The target, a thioredoxin family protein from Paenibacillus, has this sequence: MRERNQQELRRDIWEGCRLAVLVYTPMCGTCAVAKKMLEIVGHMLQEDIIVQSNINTIPDLVQEYRISSVPALLLFNGESSEPKVIYKMESVQNLLEQIRGVCR

The starting design is a helical minibinder of 87 residues: GKFFSERARRFFEKLYDFLKRAGPKNPRELRELFKEFYEKYLEEEGEEIEEEVRDILEVLYDDLERGRISIERVFRFLRFIIRLLAA

Modelled complex:
């Protein structure tokens, strides 16, 4: 899973990329579980749109999108700079449905 | 969320071996083999498969039914998930 910092994310968002961003911290058990789920989901997708970002490297985006906890999944549909934000990493099936739904 | 277990890894290993030996020629045959394996697995194990494993199987079955995944990609996915769960 590719790592993105704040500048890289801002560029991707500005360019209108479809993106799923896992926001995490190091040494976070629930983040590690979310990452495994998303690696499985990413292997089911035809496009490589899932990236991860250490919350400490994206302070302006954290404030802008009001990210309140980790893990958080930000879904960008490529049309709006405002993501759908998901905090509940319920299942591989649910995450896959959510990510596929971003591209409606 | 739950960590995947050693039981989950063994399930996917058995499934992979079963499908590889059967050698399905098309997605319909592969879907039928999924059902056959699942029934046999439940009979042999005596208890239900883990929820996370069942979710993955349902996604694979649905993708096969709708033509979103090929046989080759199913085998590639199974090799990937076995490696992921072994780590």
């Amino acid at each position: 899973m590719r790592e993105r910092n704040q500048q890289e994310l801002r560029r991707d968002i500005w360019e209108g990329c479809r993106l799923a961003v896992l926001v995490y911290t190091p040494m976070c058990g629930t983040c590690a579980v979310a990452k495994k789920m998303l690696e499985i989901v990413g292997h089911m997708l035809q496009e490589d749109i899932i990236v991860q970002s250490n919350i400490n490297t994206i302070p302006d985006l954290v404030q802008e999108y009001r990210i309140s906890s980790v893990p958080a999944l930000l879904l960008f549909n490529g049309e709006s700079s405002e993501p759908k934000v998901i905090y509940k990493m319920e299942s591989v099936q649910n995450l896959l449905e959510q990510i596929r739904g971003v591209c409606r | 969320g739950k960590f995947f277990s050693e039981r989950a890894r063994r399930f996917f290993e058995k499934l992979y071996d079963f499908l590889k030996r059967a050698g399905p020629k098309n997605p319909r045959e592969l879907r039928e083999l999924f059902k056959e394996f699942y029934e046999k697995y439940l009979e042999e194990e005596g208890e239900e498969i883990e929820e996370e494993v069942r979710d993955i199987l349902e996604v694979l079955y649905d993708d096969l039914e709708r033509g979103r995944i090929s046989i080759e990609r199913v085998f590639r996915f199974l090799r990937f998930i076995i490696r992921l769960l072994a780590a």

The site is a largely helical face of the target. Its nonpolar side chains V33, I40, M44, V92 and L96 lie among the polar or charged K36, E39, H43, Q93 and R100. The binder meets this face with F3 and F4 from a loop near its N-terminus, with D55, I56, V59 and D63 from helix 3, and with R73, F77, F80, I81 and L84 from helix 4.

All structures and effects described here come from computation, and none was measured in an experiment. Each round makes its replacements in the template, meaning the best design so far, and is judged against it.

What happens with F80H, in helix 4 of the binder? Predicted affinity falls. The phenylalanine lies against the target's E39, I40 and H43, whereas the histidine variant cannot be placed reliably on the target. Histidine is also flat and aromatic, but it is smaller and more polar, which suggests that a ring alone is not enough here.

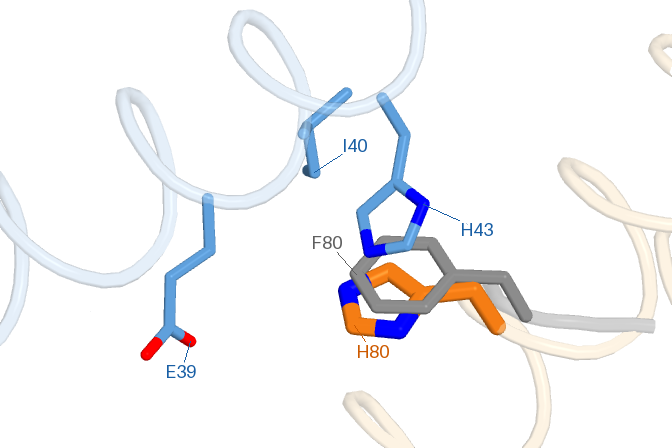
F80H beside the target's E39, I40 and H43, with the old side chain in gray, the new one in orange and target residues in blue. Each close-up shows one of several predicted models, with close polar atoms joined by dashes; the text goes by what most predictions agree on, which may be fewer bonds.

How does the pair F80E/I81Y fare? It is expected to hurt. In the template, both binder residues touch the target's I40, while the variant's binding arrangement is uncertain. Glutamate would bring a negative charge near the target's E39, and tyrosine would need more room than isoleucine. Either could be responsible.

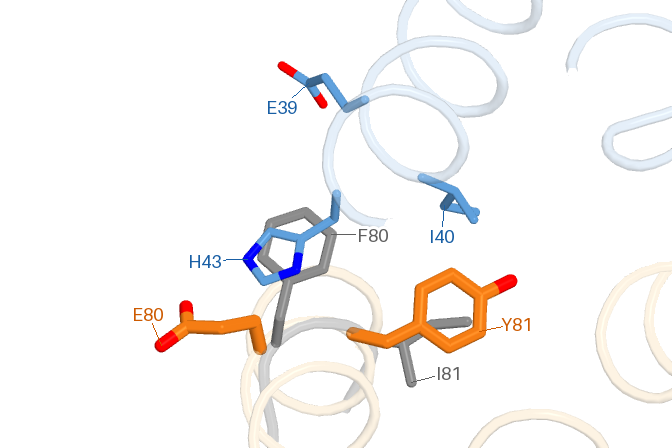
F80E/I81Y laid onto the earlier design's pose, with the target's E39, I40 and H43.

What about I56Y/F80H, which spans helices 3 and 4? Predicted affinity drops, and no dependable model of the complex emerges. The binder's I56 normally rests against the target's I40 and V92, where a tyrosine might be too bulky. Since F80H is unfavorable by itself, however, the result says little about position 56.

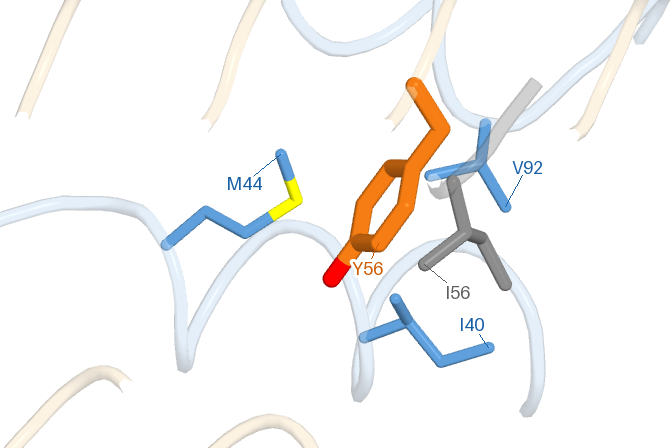
I56Y with the target's I40, M44 and V92.

What follows from F3H/I56E? These replacements are expected to hurt binding. The binder's F3 covers the target's V33, and I56 meets I40 and V92, so both changes put polar groups where nonpolar surfaces met. Burying a glutamate without a partner is generally costly, but the variant's position on the target is unclear and the two effects cannot be separated.

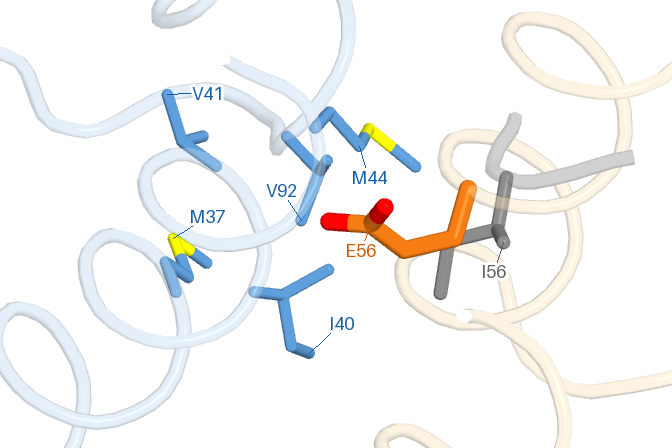
I56E laid onto the earlier design's pose, with the target's M37, I40, V41, M44 and V92.

Does R73K, an exchange of one positive side chain for another, make a difference? Predicted affinity stays about level. The arginine in binder helix 4 forms a hydrogen bond to the backbone of the target's L45, while the lysine only brushes Q46. That bond apparently adds little, perhaps because water can satisfy the same groups. The template keeps its arginine.

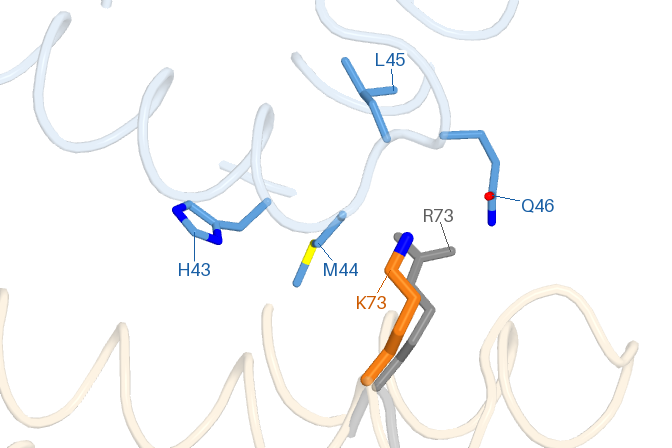
R73K near the target's H43, M44, L45 and Q46.

What does the charge reversal D55K do in helix 3? It leaves predicted binding much as it was. Lysine lies against the target's Q93, as aspartate does. Elsewhere, the binder's F3 reaches the target's I40 as I56 loses touch with it, and the binder's E52 gains a hydrogen bond to the backbone of V92. A neutral neighbor such as glutamine plausibly accepts either charge. The replacement is not kept.

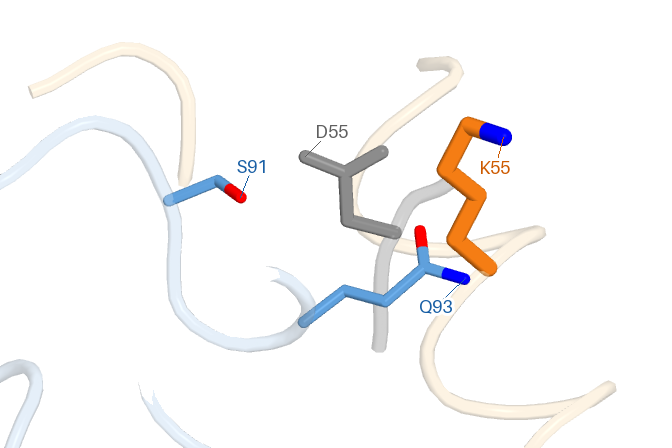
D55K beside the target's S91 and Q93.

And how does R68Y/R73K turn out? Predicted affinity declines. The binder's R68, in the loop between helices 3 and 4, sits close to the target's R100, so removing its charge might seem to relieve a repulsion. Yet the variant has no trustworthy docked arrangement. Because R73K alone is about neutral, suspicion falls on the tyrosine or on the combination, though the contacts offer no reason.

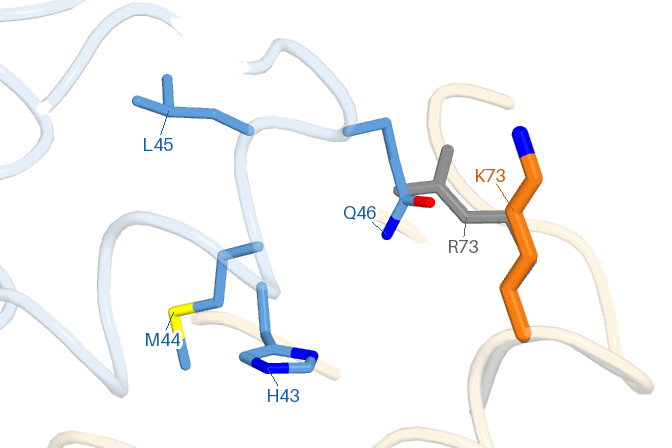
R73K near the target's H43, M44, L45 and Q46.

What comes of D63E, which lengthens an acidic side chain in helix 3 by one carbon? Predicted affinity rises sharply. Both aspartate and glutamate form a salt bridge with the target's R100. With glutamate, the binder's D55 also settles against the target's S91 and V92, while V59 loses contact with L96. The longer reach may let the charges pair with the helix in a more comfortable position, and glutamate also suits helices better than aspartate does. This variant becomes the template.

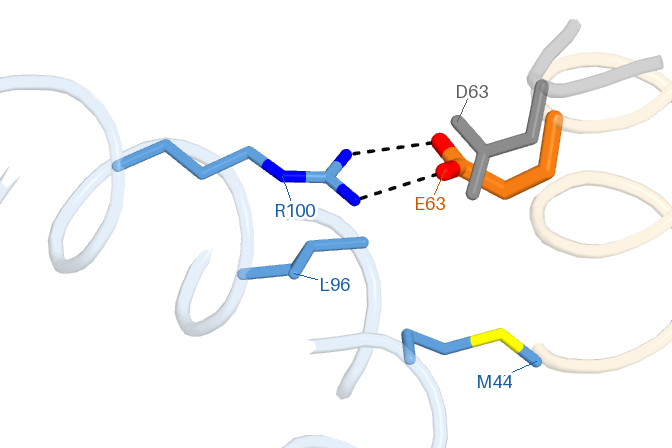
D63E with the target's M44, L96 and R100.

What is the effect of A8V/R31L, in helices 1 and 2? The pair is expected to help, and both replacements join the template. Neither position touches the target consistently, before or after. Elsewhere, the binder's F4 gains contact with the target's M37, and E63 and I69 with M44. The binder's L60 leaves M44, and R73 loses a hydrogen bond to the backbone of H43. The more nonpolar side chains may adjust how the binder's own helices fit together, but neither can be credited alone.

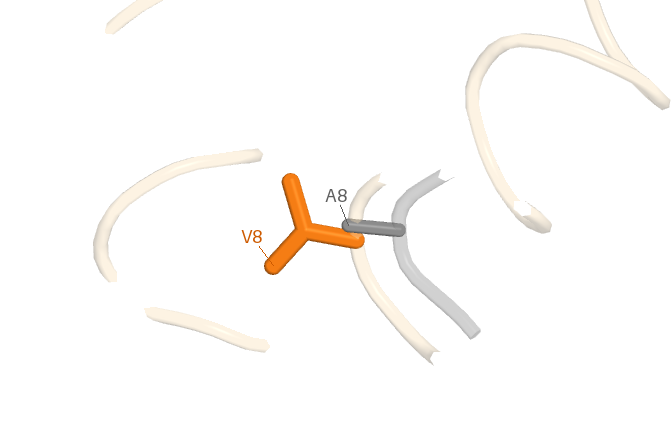
A8V, with no target residue close enough to be drawn.

How does the new template respond to F3V/L84W? Predicted affinity falls steeply, and the complex can no longer be modelled with confidence. The binder's L84, near the end of helix 4, fits against the target's K36, E39 and I40, while F3 lies on V33. Tryptophan may crowd the first spot, and valine may be too short for the second. The loss could come from either or both.

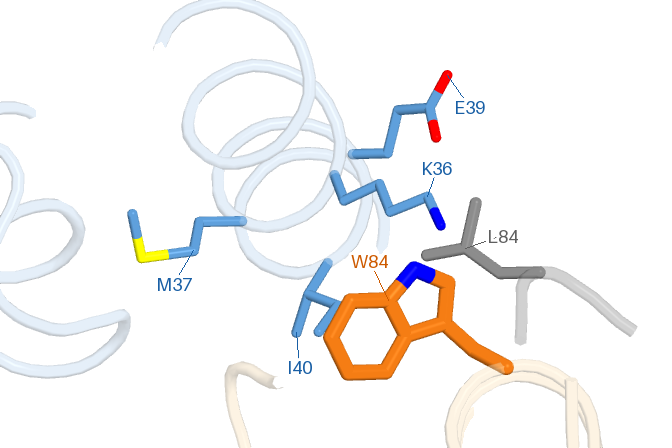
L84W among the target's K36, M37, E39 and I40.

Where does N26S/I81L lead? To a rise in predicted affinity, so both replacements are carried forward. The binder's position 26 is in a loop with no lasting target contact as either residue. At 81, leucine touches the target's I40 just as isoleucine does. The binder's L60 returns to the target's M44, while E63 leaves M44 and F80 leaves I40. Leucine's different branching may ease the packing around I40, although the serine could also contribute through the loop's shape.

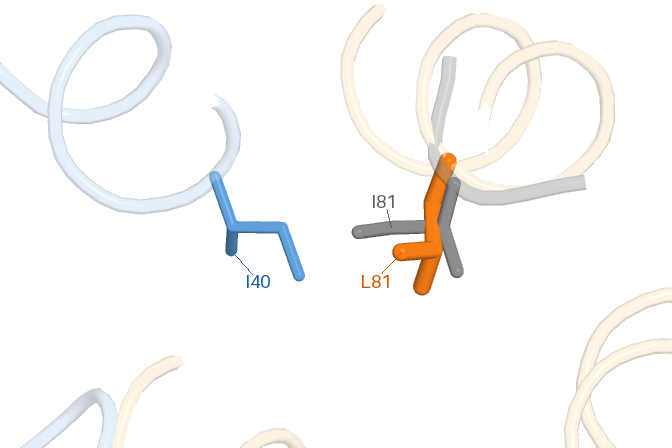
I81L next to the target's I40.

What happens when F3L/E63L puts leucine in two places? It is expected to hurt badly. The binder's L3 still touches the target's V33 and adds M37, but L63 only grazes R100, and the salt bridge is gone. The binder's V59 also loses the target's V92, D62 loses a hydrogen bond to Q93, and R68 moves away from R100. The missing charge pair is the likelier cause, given the weakened contacts along helix 3, but this round does not isolate it.

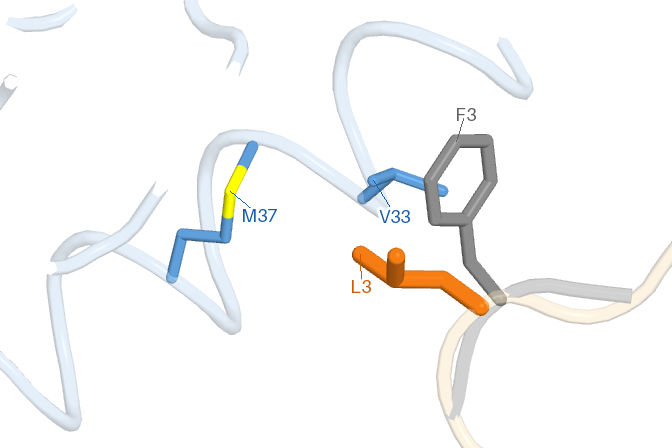
F3L beside the target's V33 and M37.

How does F80K do, placing a positive charge near the target's E39? Predicted affinity drops a long way. In this template, the binder's phenylalanine lies across the target's E39 and H43. Lysine keeps only the H43 contact and forms no salt bridge with E39. Taken with the histidine and glutamate variants, this suggests that position 80 needs a broad nonpolar face, even though its neighbors are polar.

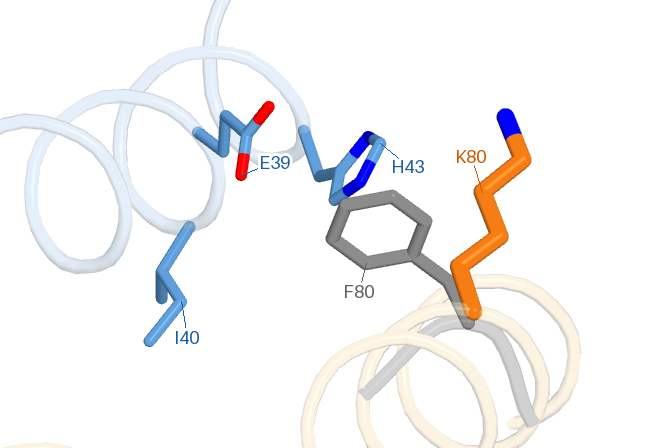
F80K with the target's E39, I40 and H43.

Does A87Q, at the binder's C-terminus, change anything? Predicted binding hardly moves. Alanine has no regular contact with the target, and glutamine makes only a glancing one with K36. A polar side chain on a chain end probably stays mobile and surrounded by water, so the template is left as it is.

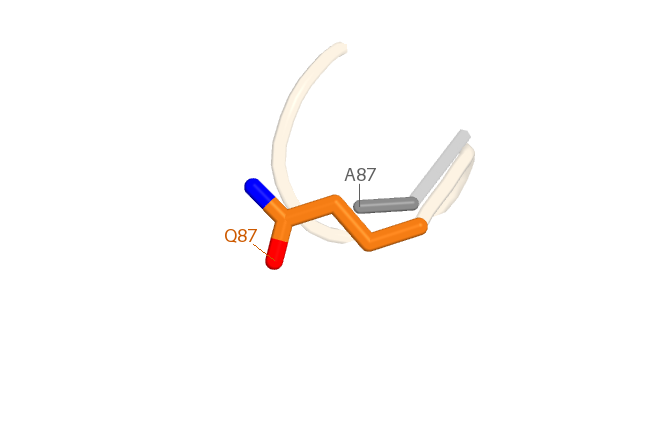
A87Q, with no target residue near enough to be shown.

What does I69M/I71V bring? The expected effect is about neutral, and neither replacement is adopted. Methionine in the binder's loop rests on the target's M44, as isoleucine does, and position 71 in helix 4 stays clear of the target. The binder's R68 gains contact with the target's R100. Position 69 seems to accept either nonpolar shape.

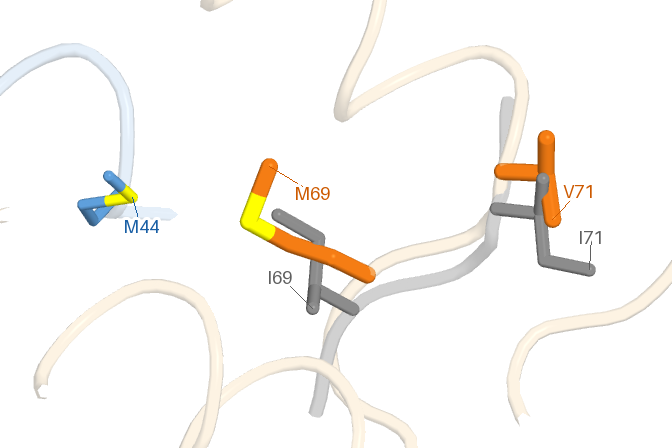
I69M/I71V with the target's M44.

What is the result of L84A on its own? A large fall in predicted affinity. Leucine reaches the target's I40 and the side chains of K36 and E39, whose carbon stems offer nonpolar surface despite their charged tips. With alanine, the binder has no reliable placement. A methyl group is probably too small to fill this spot, and since the tryptophan variant also fares poorly, a medium size may suit it best.

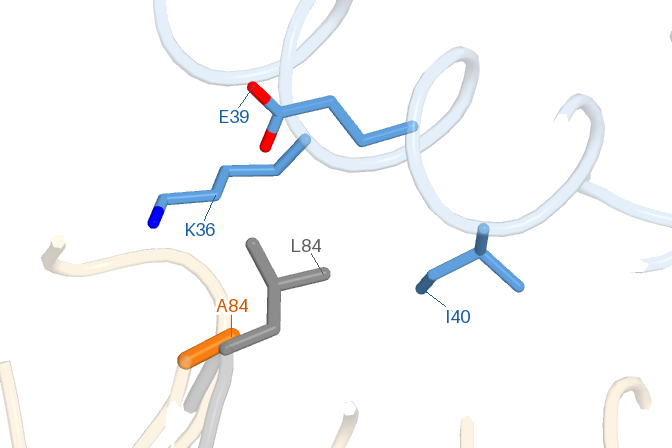
L84A beside the target's K36, E39 and I40.

How about A22E, which adds a charge to helix 1? Predicted affinity is essentially unchanged, and the template stands. Neither alanine nor glutamate has a steady partner on the target, so the charge probably has little to act on there. The binder's R68 comes into contact with the target's R100, with no evident benefit.

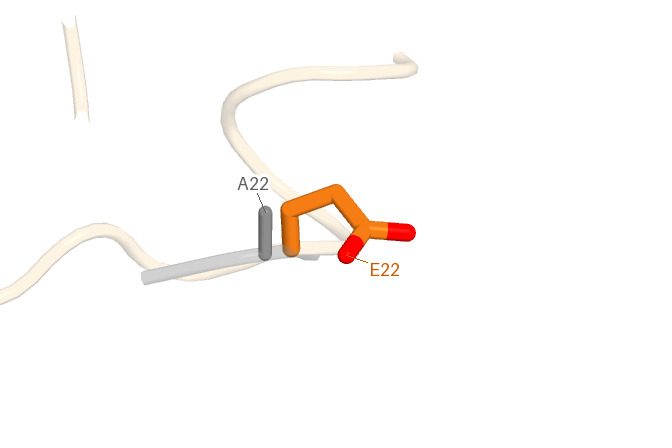
A22E, with no target residue within drawing range.

The best design overall carries A8V/N26S/R31L/D63E/I81L, and it is predicted to bind far better than the start, with a confidently modelled interface. Its sequence is: GKFFSERVRRFFEKLYDFLKRAGPKSPRELLELFKEFYEKYLEEEGEEIEEEVRDILEVLYDELERGRISIERVFRFLRFLIRLLAA

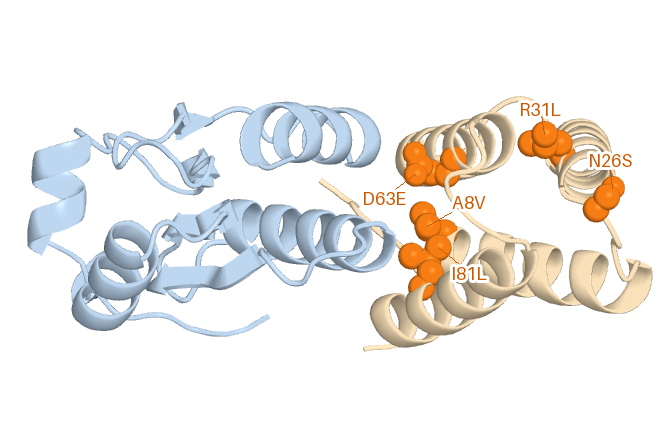
The whole final complex, with the target in pale blue, the binder in pale orange and the side chains that differ from the start as orange spheres.

For this target, the predictions favor nonpolar cover over the stretch from V33 to M44. Binder helix 4 supplies much of it, with F77 on the target's I40, H43 and M44, F80 on E39 and H43, L81 on I40, and L84 on K36, E39 and I40. Single replacements support a large nonpolar ring at 80 and a side chain bigger than alanine at 84. The binder's F3 and F4 extend the cover toward V33 and M37, while V59, L60 and I69 gather around M44.

Beside that patch, the predictions favor an acidic partner for the target's R100, with glutamate at binder position 63 well ahead of aspartate. The binder's D55 and D62 add hydrogen bonds around the target's V92 and Q93. There appears to be some freedom at binder positions 22, 55, 69, 71, 73 and 87, and changes away from the interface can still be worth trying.

The clearest things to avoid, by these predictions, are polar or charged side chains at binder position 80 and a small one at 84. Removing the acid at 63, replacing F3 or I56, and introducing bulky aromatics at 68, 81 or 84 also look risky, though each is seen only alongside another replacement.